Side-chain swaps in an antibody Fv against RecU

The target is the Holliday junction resolvase RecU: MIHRNRGQAFEHLINISNQMYKNARIAVMNKRPTPIKVLKTDKFGKIKESCWEAKSTVDYDGVYRGYAVCFEAKSVDVETRFDLKNIAAHQIDYLELAEKMGAICFFLIEFRKEKTIFLAPFSFIKEYVAAANAGGSKSIPRAVFNDRAYLVKSTNRALVDYIQCIDENILVG

The starting heavy and light chains, each numbered sequentially, were: VH: EVQLQQSGPELVKPGASVKISCKASGYGSTGYAMNWMKQSPEKSLEWIGEIDMDNGKTTDNQKFKAKATLTVDKSSSTAYMQLKSLTSEDSAVYYCARLDDGYWGQGTSVTVSS VL: DIVLTQSPASLAVSLGQRATISCRASESVEYYGGSLIQWYQQKPGQPPKVLIYAVRYLNSGVPARFSGSGSGTDFSLNIHPVEEDDIAMYFCQQFSDYGITFGGGTKLEIK

Structure prediction before any mutation:
């Protein structure tokens, strides 16, 4: 069967939703590039040699109503759980620092087979990562998302309206 | 804001190869995937594939897998497409574009002439 | 591949009237209650210009006389009222897990 480019549609959904937010002047959200490591410069400071550097930030960041927003997008086929190996250590490190500085931090997680998308607050994900580091389970059961995460819906504002989830569940007030 | 500048027209013989460049510049010119399209004079646009400008990972249309090779030079923010074993059927205008946010290069005309 | 079939291939419309261009997908392009269908305008010698994202959301700077609609497999671009500047080729395009495809195009002329 033809299962090319798994998760490609999810990235397009997020990117187009971010464009919709920008066009409507609701929020500015951008996908972040992988930083390059400068190996050589010339006498004028121009880069002469570089290589790919491991990511030191999250995939997406931006601003909504004066708040910094930082998030990762993950798309999985497994129906019963979310494996913590899907999260890189640098993603955890960055989100923890950003959250301490007041940023709204979360994961957008697509369960492809059931066709659902959840906004999972970083605080929720962090609890499971800490438990795994202490010898506990290395996954989050799918059912836990029903209680600890928020279902993301398509709306008139965006195809993946995670800002609605922020308004309703994070910035309640 | 983002600008995509493609290399100039190519006139080549059958069997040759050509390499087309697409340089991205401006604020926000990295981070998004670069797509390549073929447009022949009487035909619709055909998607050739996309390349991640950060890590070079490609997703290719199977139809073009043997014909086109996509690469990137991140340090210059330049994407490349090499077309090989050219025939008259490869004569077309080729575009690079960021399809998610609507930035397109000006197009590169490739003419394969005996 | 998801095949996009546009109709008509060519359309002649009087100034001030309504032009309607159809795009039919060979299978559903719906994701989470929306569809990843875009519409483009292309004038001779120019690259395509995106008019509409996600079926119906106008790109910045696009006049309100352009509109999009549809769901499932059937989508439409509507231009009302048609102006002389609208003489162009129009394409639909989809994103999916199977890749990206474009419709065959519709040439709009003023009669």
């Amino acid at each position: 069967m033809i299962h090319r480019n798994r998760g490609q549609a999810f990235e397009h959904l997020i990117n187009i939703s971010n464009q919709m937010y920008k066009n409507a002047r609701i929020a500015v959200m951008n996908k972040r590039p992988t930083p390059i490591k400068v190996l050589k410069t010339d006498k004028f400071g121009k880069i002469k040699e570089s290589c790919w550097e491991a990511k030191s930030t999250v995939d997406y960041d931006g601003v909504y109503r004066g708040y910094a927003v930082c998030f990762e997008a993950k798309s999985v086929d497994v129906e019963t759980r979310f494996d913590l190996k899907n999260i890189a250590a640098h993603q955890i490190d960055y989100l923890e620092l950003a959250e301490k500085m007041g940023a709204i931090c979360f994961f957008l997680i697509e369960f492809r087979k059931e066709k659902t998308i959840f906004l999972a607050p970083f605080s929720f994900i962090k609890e499971y990562v800490a438990a795994a580091n202490a010898g506990g389970s290395k996954s989050i059961p799918r059912a836990v998302f029903n209680d600890r995460a928020y279902l993301v819906k398509s709306t008139n504002r965006a195809l993946v309206d995670y800002i609605q989830c922020i308004d309703e569940n994070i910035l309640v007030g | 804001e983002v600008q995509l500048q493609q290399s100039g027209p190519e006139l080549v013989k059958p069997g040759a190869s050509v390499k087309i460049s697409c340089k991205a510049s401006g604020y926000g010119s990295t981070g998004y995937a670069m797509n390549w399209m073929k447009q022949s004079p009487e035909k619709s646009l055909e998607w050739i594939g996309e390349i991640d400008m950060d890590n070079g990972k490609t997703t290719d249309n199977q139809k073009f897998k043997a014909k086109a090779t996509l690469t990137v030079d991140k340090s210059s923010s330049t994407a490349y497409m090499q077309l090989k074993s050219l025939t008259s059927e490869d004569s077309a205008v080729y575009y690079c574009a960021r399809l998610d946010d609507g930035y397109w290069g000006q197009g590169t005309s490739v003419t394969v002439s005996s | 591949d998801i095949v996009l079939t546009q109709s008509p291939a060519s359309l002649a419309v009087s100034l001030g009237q309504r032009a309607t261009i159809s795009c039919r997908a060979s299978e559903s392009v719906e994701y989470y209650g929306g569809s990843l269908i875009q519409w483009y305008q292309q004038k001779p010698g120019q690259p395509p210009k995106v008019l509409i994202y996600a079926v119906r959301y106008l790109n910045s700077g696009v006049p309100a006389r352009f509109s999009g609609s549809g769901s499932g497999t059937d989508f439409s671009l509507n231009i009302h009222p048609v102006e002389e500047d609208d003489i162009a080729m129009y394409f639909c395009q989809q994103f999916s897990d199977y890749g990206i495809t474009f419709g065959g195009g519709t040439k709009l002329e003023i009669k």

All structures and binding effects here are model predictions, and experiments might show something different.

The first mutant, light Leu36Ile, ranked about the same as the start, which remained the working design. Leucine in this CDR-L1 position lay against target Leu13 and Leu159, whereas isoleucine, which branches closer to the backbone, kept only Leu13. Small gains and losses elsewhere may have evened out the change.

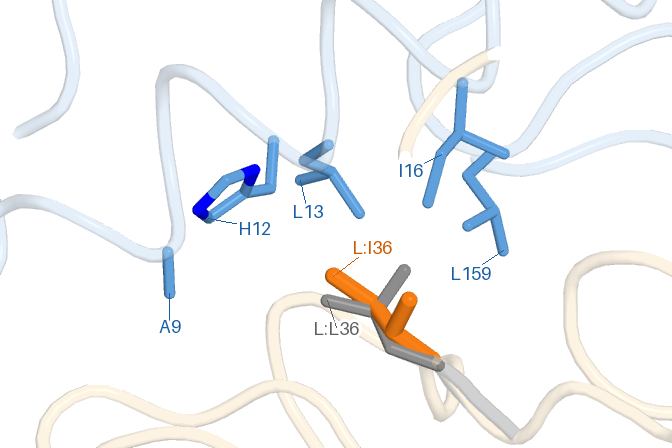
Light Leu36Ile is shown near target Leu13 and Leu159, with the old side chain gray, the new one orange and target residues blue. Throughout, dashed lines are the polar contacts of just the one model drawn; some don't hold up in repeat predictions, and the text doesn't count them.

Light Tyr31Leu left predicted binding essentially unchanged and was set aside. The CDR-L1 tyrosine touched target Ala9 and Leu13, and leucine retained Leu13 while light Leu36 picked up target His12 and Ile16. A smaller hydrophobic side chain apparently served this helical surface about as well as a ring.

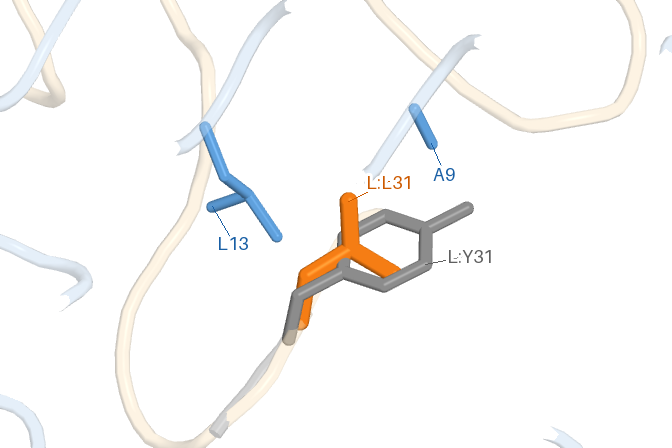
Light Tyr31Leu is shown with target Ala9 and Leu13.

With heavy Asp54Ser, predicted affinity rose, and this mutant became the working design. The CDR-H2 aspartate rested against target Pro33 and Thr34 and hydrogen-bonded to the Thr34 backbone. Serine stayed against both residues but lost that bond, while its own backbone bonded to target Trp52. Heavy Ser29 also gained contact with target Asn30, and light Leu36 with target His12 and Ile16. A small neutral side chain may suit this loop because it costs less to withdraw from water than a charged one.

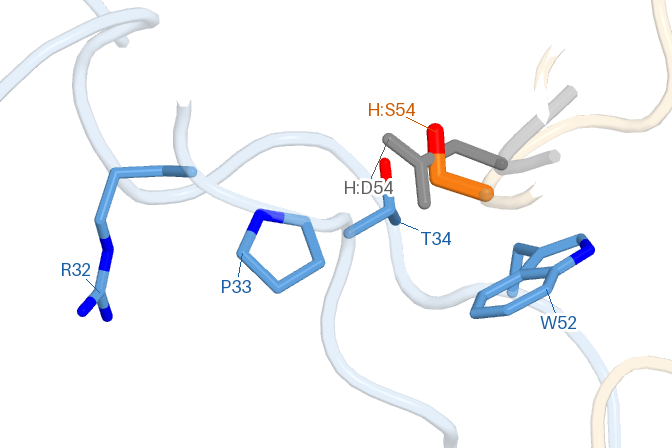
Heavy Asp54Ser is shown with target Pro33, Thr34 and Trp52.

Heavy Ser29Ala had a neutral predicted effect and was not kept. In CDR-H1, serine touched target Asn30 and hydrogen-bonded to the backbone of target Lys31. Alanine, lacking the hydroxyl, made no lasting contact. The bond was probably worth little, as often happens when water can take a partner's place.

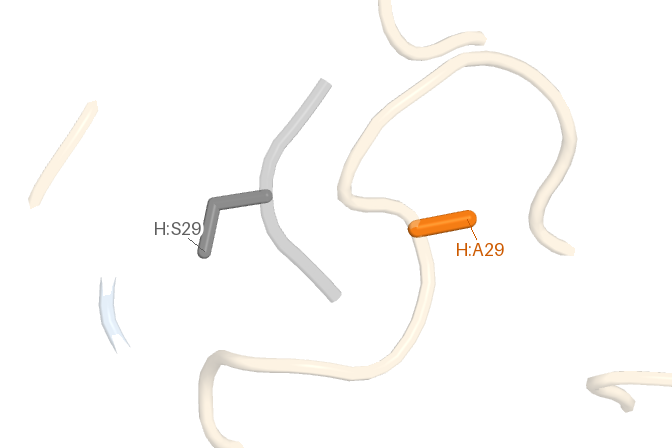
Heavy Ser29Ala is shown with the old binder laid onto the new pose and no target residue near enough to draw.

Heavy Thr59Arg ranked level with the working design, so threonine stayed. Arginine preserved this CDR-H2 position's contact with target Asn5, reached target Gln8 and formed a salt bridge with target Glu11. However, heavy Glu50 lost its hydrogen bond to that same Gln8. This loss, or the cost of ordering a long flexible side chain, may have cancelled the benefit of the charge pair.

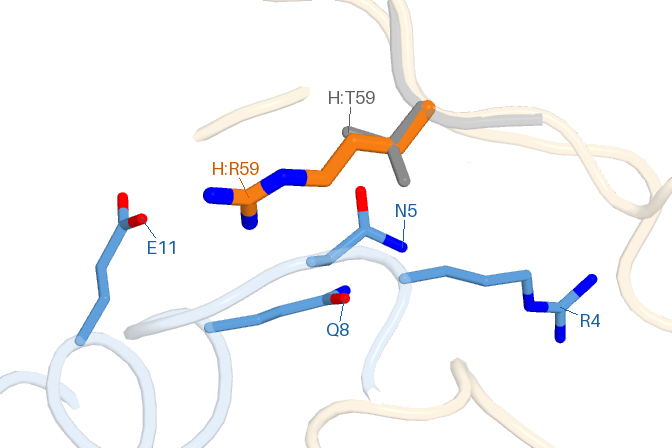
Heavy Thr59Arg is shown with target Asn5, Gln8 and Glu11.

Predicted binding was weaker for heavy Gly31Asp, and the swap was dropped. The CDR-H1 glycine only grazed target Lys31, Arg32 and Pro33. Aspartate made similarly faint contact, with no salt bridge despite the basic residues nearby. Meanwhile heavy Ser29 lost contact with target Asn30, and light Tyr57 with target Asn156. The loop may need glycine's small size or backbone freedom, or it may tolerate an unpaired charge poorly.

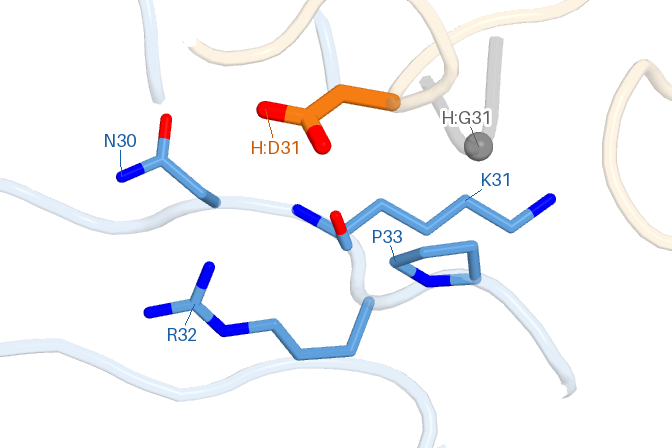
Heavy Gly31Asp is shown with target Asn30, Lys31, Arg32 and Pro33.

Heavy Ser54Gly left predicted affinity about where it was, and serine was retained. Glycine merely brushed target Pro33, Thr34 and Ile36 and lacked the backbone bond to target Trp52, but neighboring heavy Asn55 settled against Thr34 and Trp52. Since glycine matched serine, the earlier gain plausibly owed more to removing aspartate than to adding a hydroxyl.

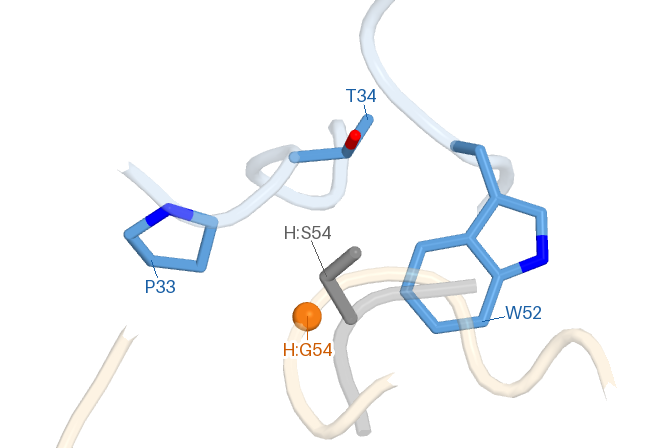
Heavy Ser54Gly is shown with target Pro33, Thr34 and Trp52.

Light Tyr32Asn ranked neither higher nor lower and was not carried forward. The CDR-L1 tyrosine spread over target Leu13, Glu110, Lys115, Thr116 and Ile117, with a hydrogen bond to Glu110. Asparagine kept Ile117 and bonded instead to the backbone of target Val152 and Leu159. Those polar contacts may have compensated for the ring, so even an extensively engaged residue can be replaceable.

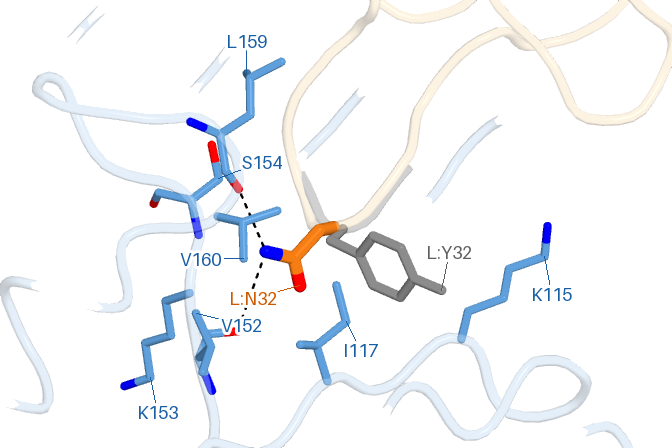
Light Tyr32Asn is shown with target Ile117, Val152 and Leu159.

The predicted effect of light Gln38Leu was negligible, leaving the working design as it was. Glutamine at the end of CDR-L1 just skimmed target Ile16, and leucine found no consistent partner. Extra hydrophobicity presumably offered nothing because it did not reach the target.

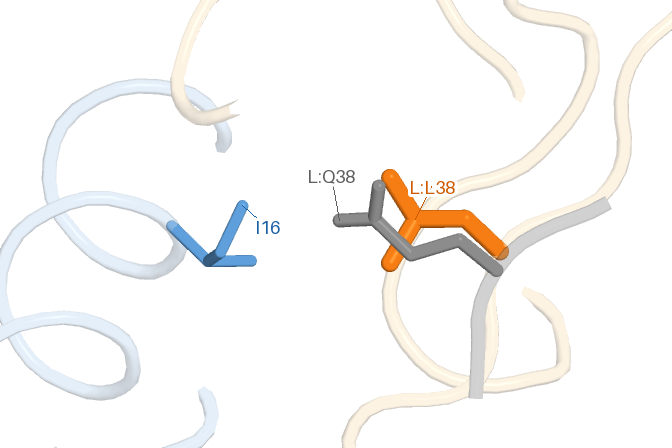
Light Gln38Leu is shown with target Ile16.

For heavy Asp101Gln, predicted binding held steady, and the swap was not adopted. The CDR-H3 aspartate hardly reached target Gln19, while the longer glutamine lay against it. Heavy Tyr32 gained contacts with target Asn30 and Lys31, but light Leu36 lost target His12 and Ile16. Contact seems to have been redistributed with no net benefit.

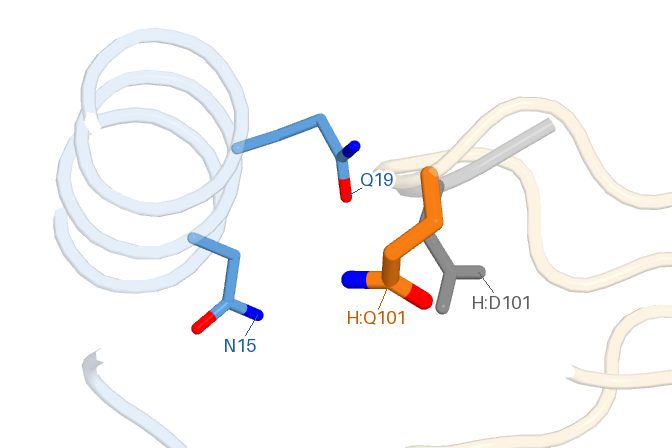
Heavy Asp101Gln is shown with target Asn15 and Gln19.

Heavy Ser29Gly ranked alongside the working design and was also left out. Like alanine, glycine gave up serine's contact with target Asn30 and its bond to the target Lys31 backbone. Together, the two mutants suggested that this side chain contributed little.

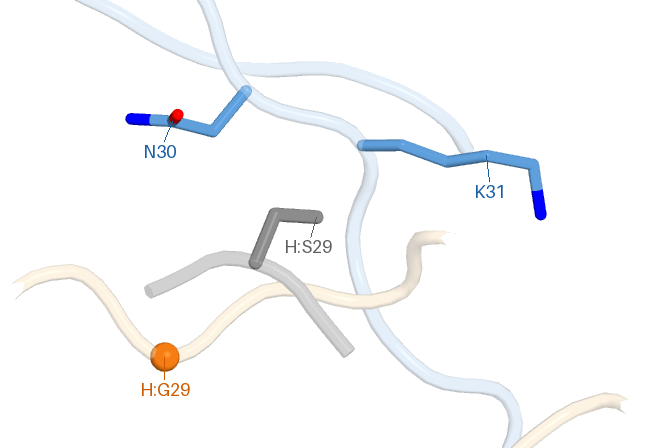
Heavy Ser29Gly is shown with target Asn30 and Lys31.

Light Tyr57Asp made predicted binding stronger and joined heavy Asp54Ser in the working design. In CDR-L2, tyrosine leaned on target Met20 and Asn156 and hydrogen-bonded to the backbone of target Thr155 and Asn156. Aspartate let go of that loop, kept Met20 and formed a hydrogen bond with target Asn23, while light Ala54 also came against Met20. The shorter side chain may have let CDR-L2 sit more snugly on the helix, where a carboxylate can accept a bond from the asparagine amide.

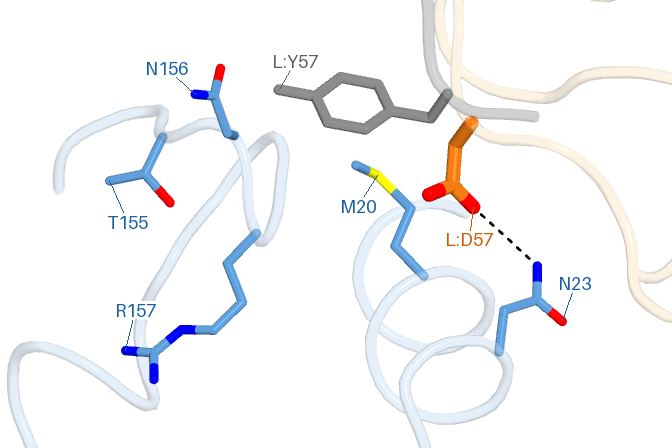
Light Tyr57Asp is shown with target Met20, Asn23, Thr155 and Asn156.

Predicted affinity fell with light Ser96Leu, so serine stayed. Neither residue did much directly from this CDR-L3 position: serine made glancing contact with target Gln8 and Ala9, and leucine with target Arg4. However, adjacent light Asp97 lost its backbone-to-backbone hydrogen bond with target Asn5, and light Leu36 lost target His12 and Ile16. The added bulk probably disturbed the placement of the surrounding loops.

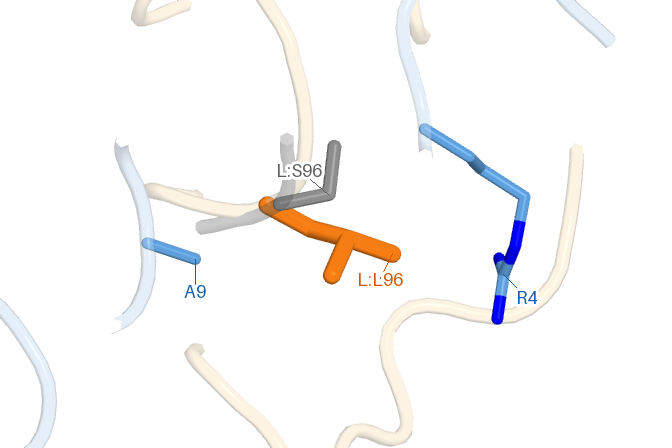
Light Ser96Leu is shown with target Arg4 and Ala9.

Light Tyr32Phe made no appreciable difference to predicted binding and was not kept. Without the hydroxyl, the ring lost its bond to target Glu110. It held on to target Leu13, Thr116 and Ile117 and added Val152, Lys153, Ser154 and Val160. Light Tyr31 took over the bonding to Glu110, which may help explain why the swap was tolerated.

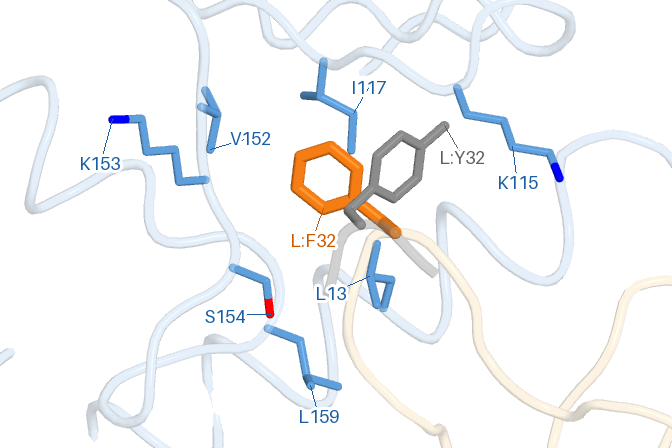
Light Tyr32Phe is shown with target Leu13, Ile117, Val152, Lys153 and Ser154.

The best design overall was heavy Asp54Ser + light Tyr57Asp, which ranked higher than the start and had a confidently predicted interface: VH: EVQLQQSGPELVKPGASVKISCKASGYGSTGYAMNWMKQSPEKSLEWIGEIDMSNGKTTDNQKFKAKATLTVDKSSSTAYMQLKSLTSEDSAVYYCARLDDGYWGQGTSVTVSS VL: DIVLTQSPASLAVSLGQRATISCRASESVEYYGGSLIQWYQQKPGQPPKVLIYAVRDLNSGVPARFSGSGSGTDFSLNIHPVEEDDIAMYFCQQFSDYGITFGGGTKLEIK

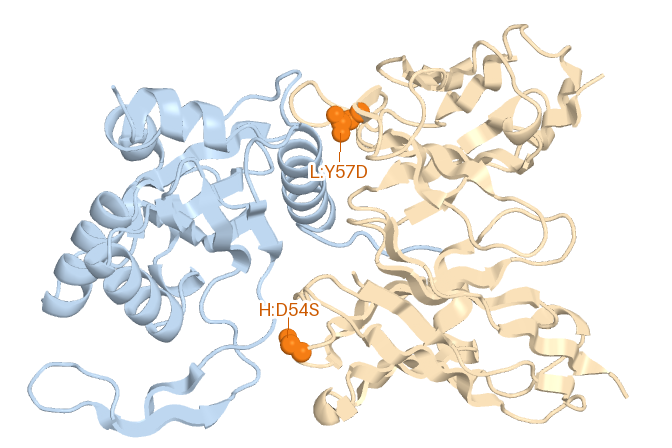
The whole final complex is shown with the target pale blue, the binder pale orange and the side chains from heavy Asp54Ser + light Tyr57Asp as orange spheres.

The predictions favored a binder that covered the target helix from Ala9 to Met20 with hydrophobic and aromatic side chains, here light Tyr31, Leu36, Tyr53, Ala54 and Phe95. Polar groups complemented them: heavy Asp100 hydrogen-bonded to target His12 and Asn15, and light Asp97 to the backbone of target Asn5, Gln8 and Ala9. Heavy Tyr32 lay against target Asn15 and Lys31, and light Tyr98 against target Arg4. Most of these positions were never varied, so their roles rest on modelled contacts alone.

The swaps pointed to a small neutral residue at heavy 54, beside target Pro33, and a short hydrogen-bond acceptor such as aspartate at light 57, facing target Met20 and Asn23. Light 32 accepted either aromatic ring tried or an asparagine near target Ile117, and heavy 29 did equally well with serine, alanine or glycine. The predictions disfavored aspartate at heavy 31, where the glycine backbone bonded to target Lys31 in the final complex, and leucine at light 96. At those two positions they favored keeping the small original residues and avoiding added charge or bulk.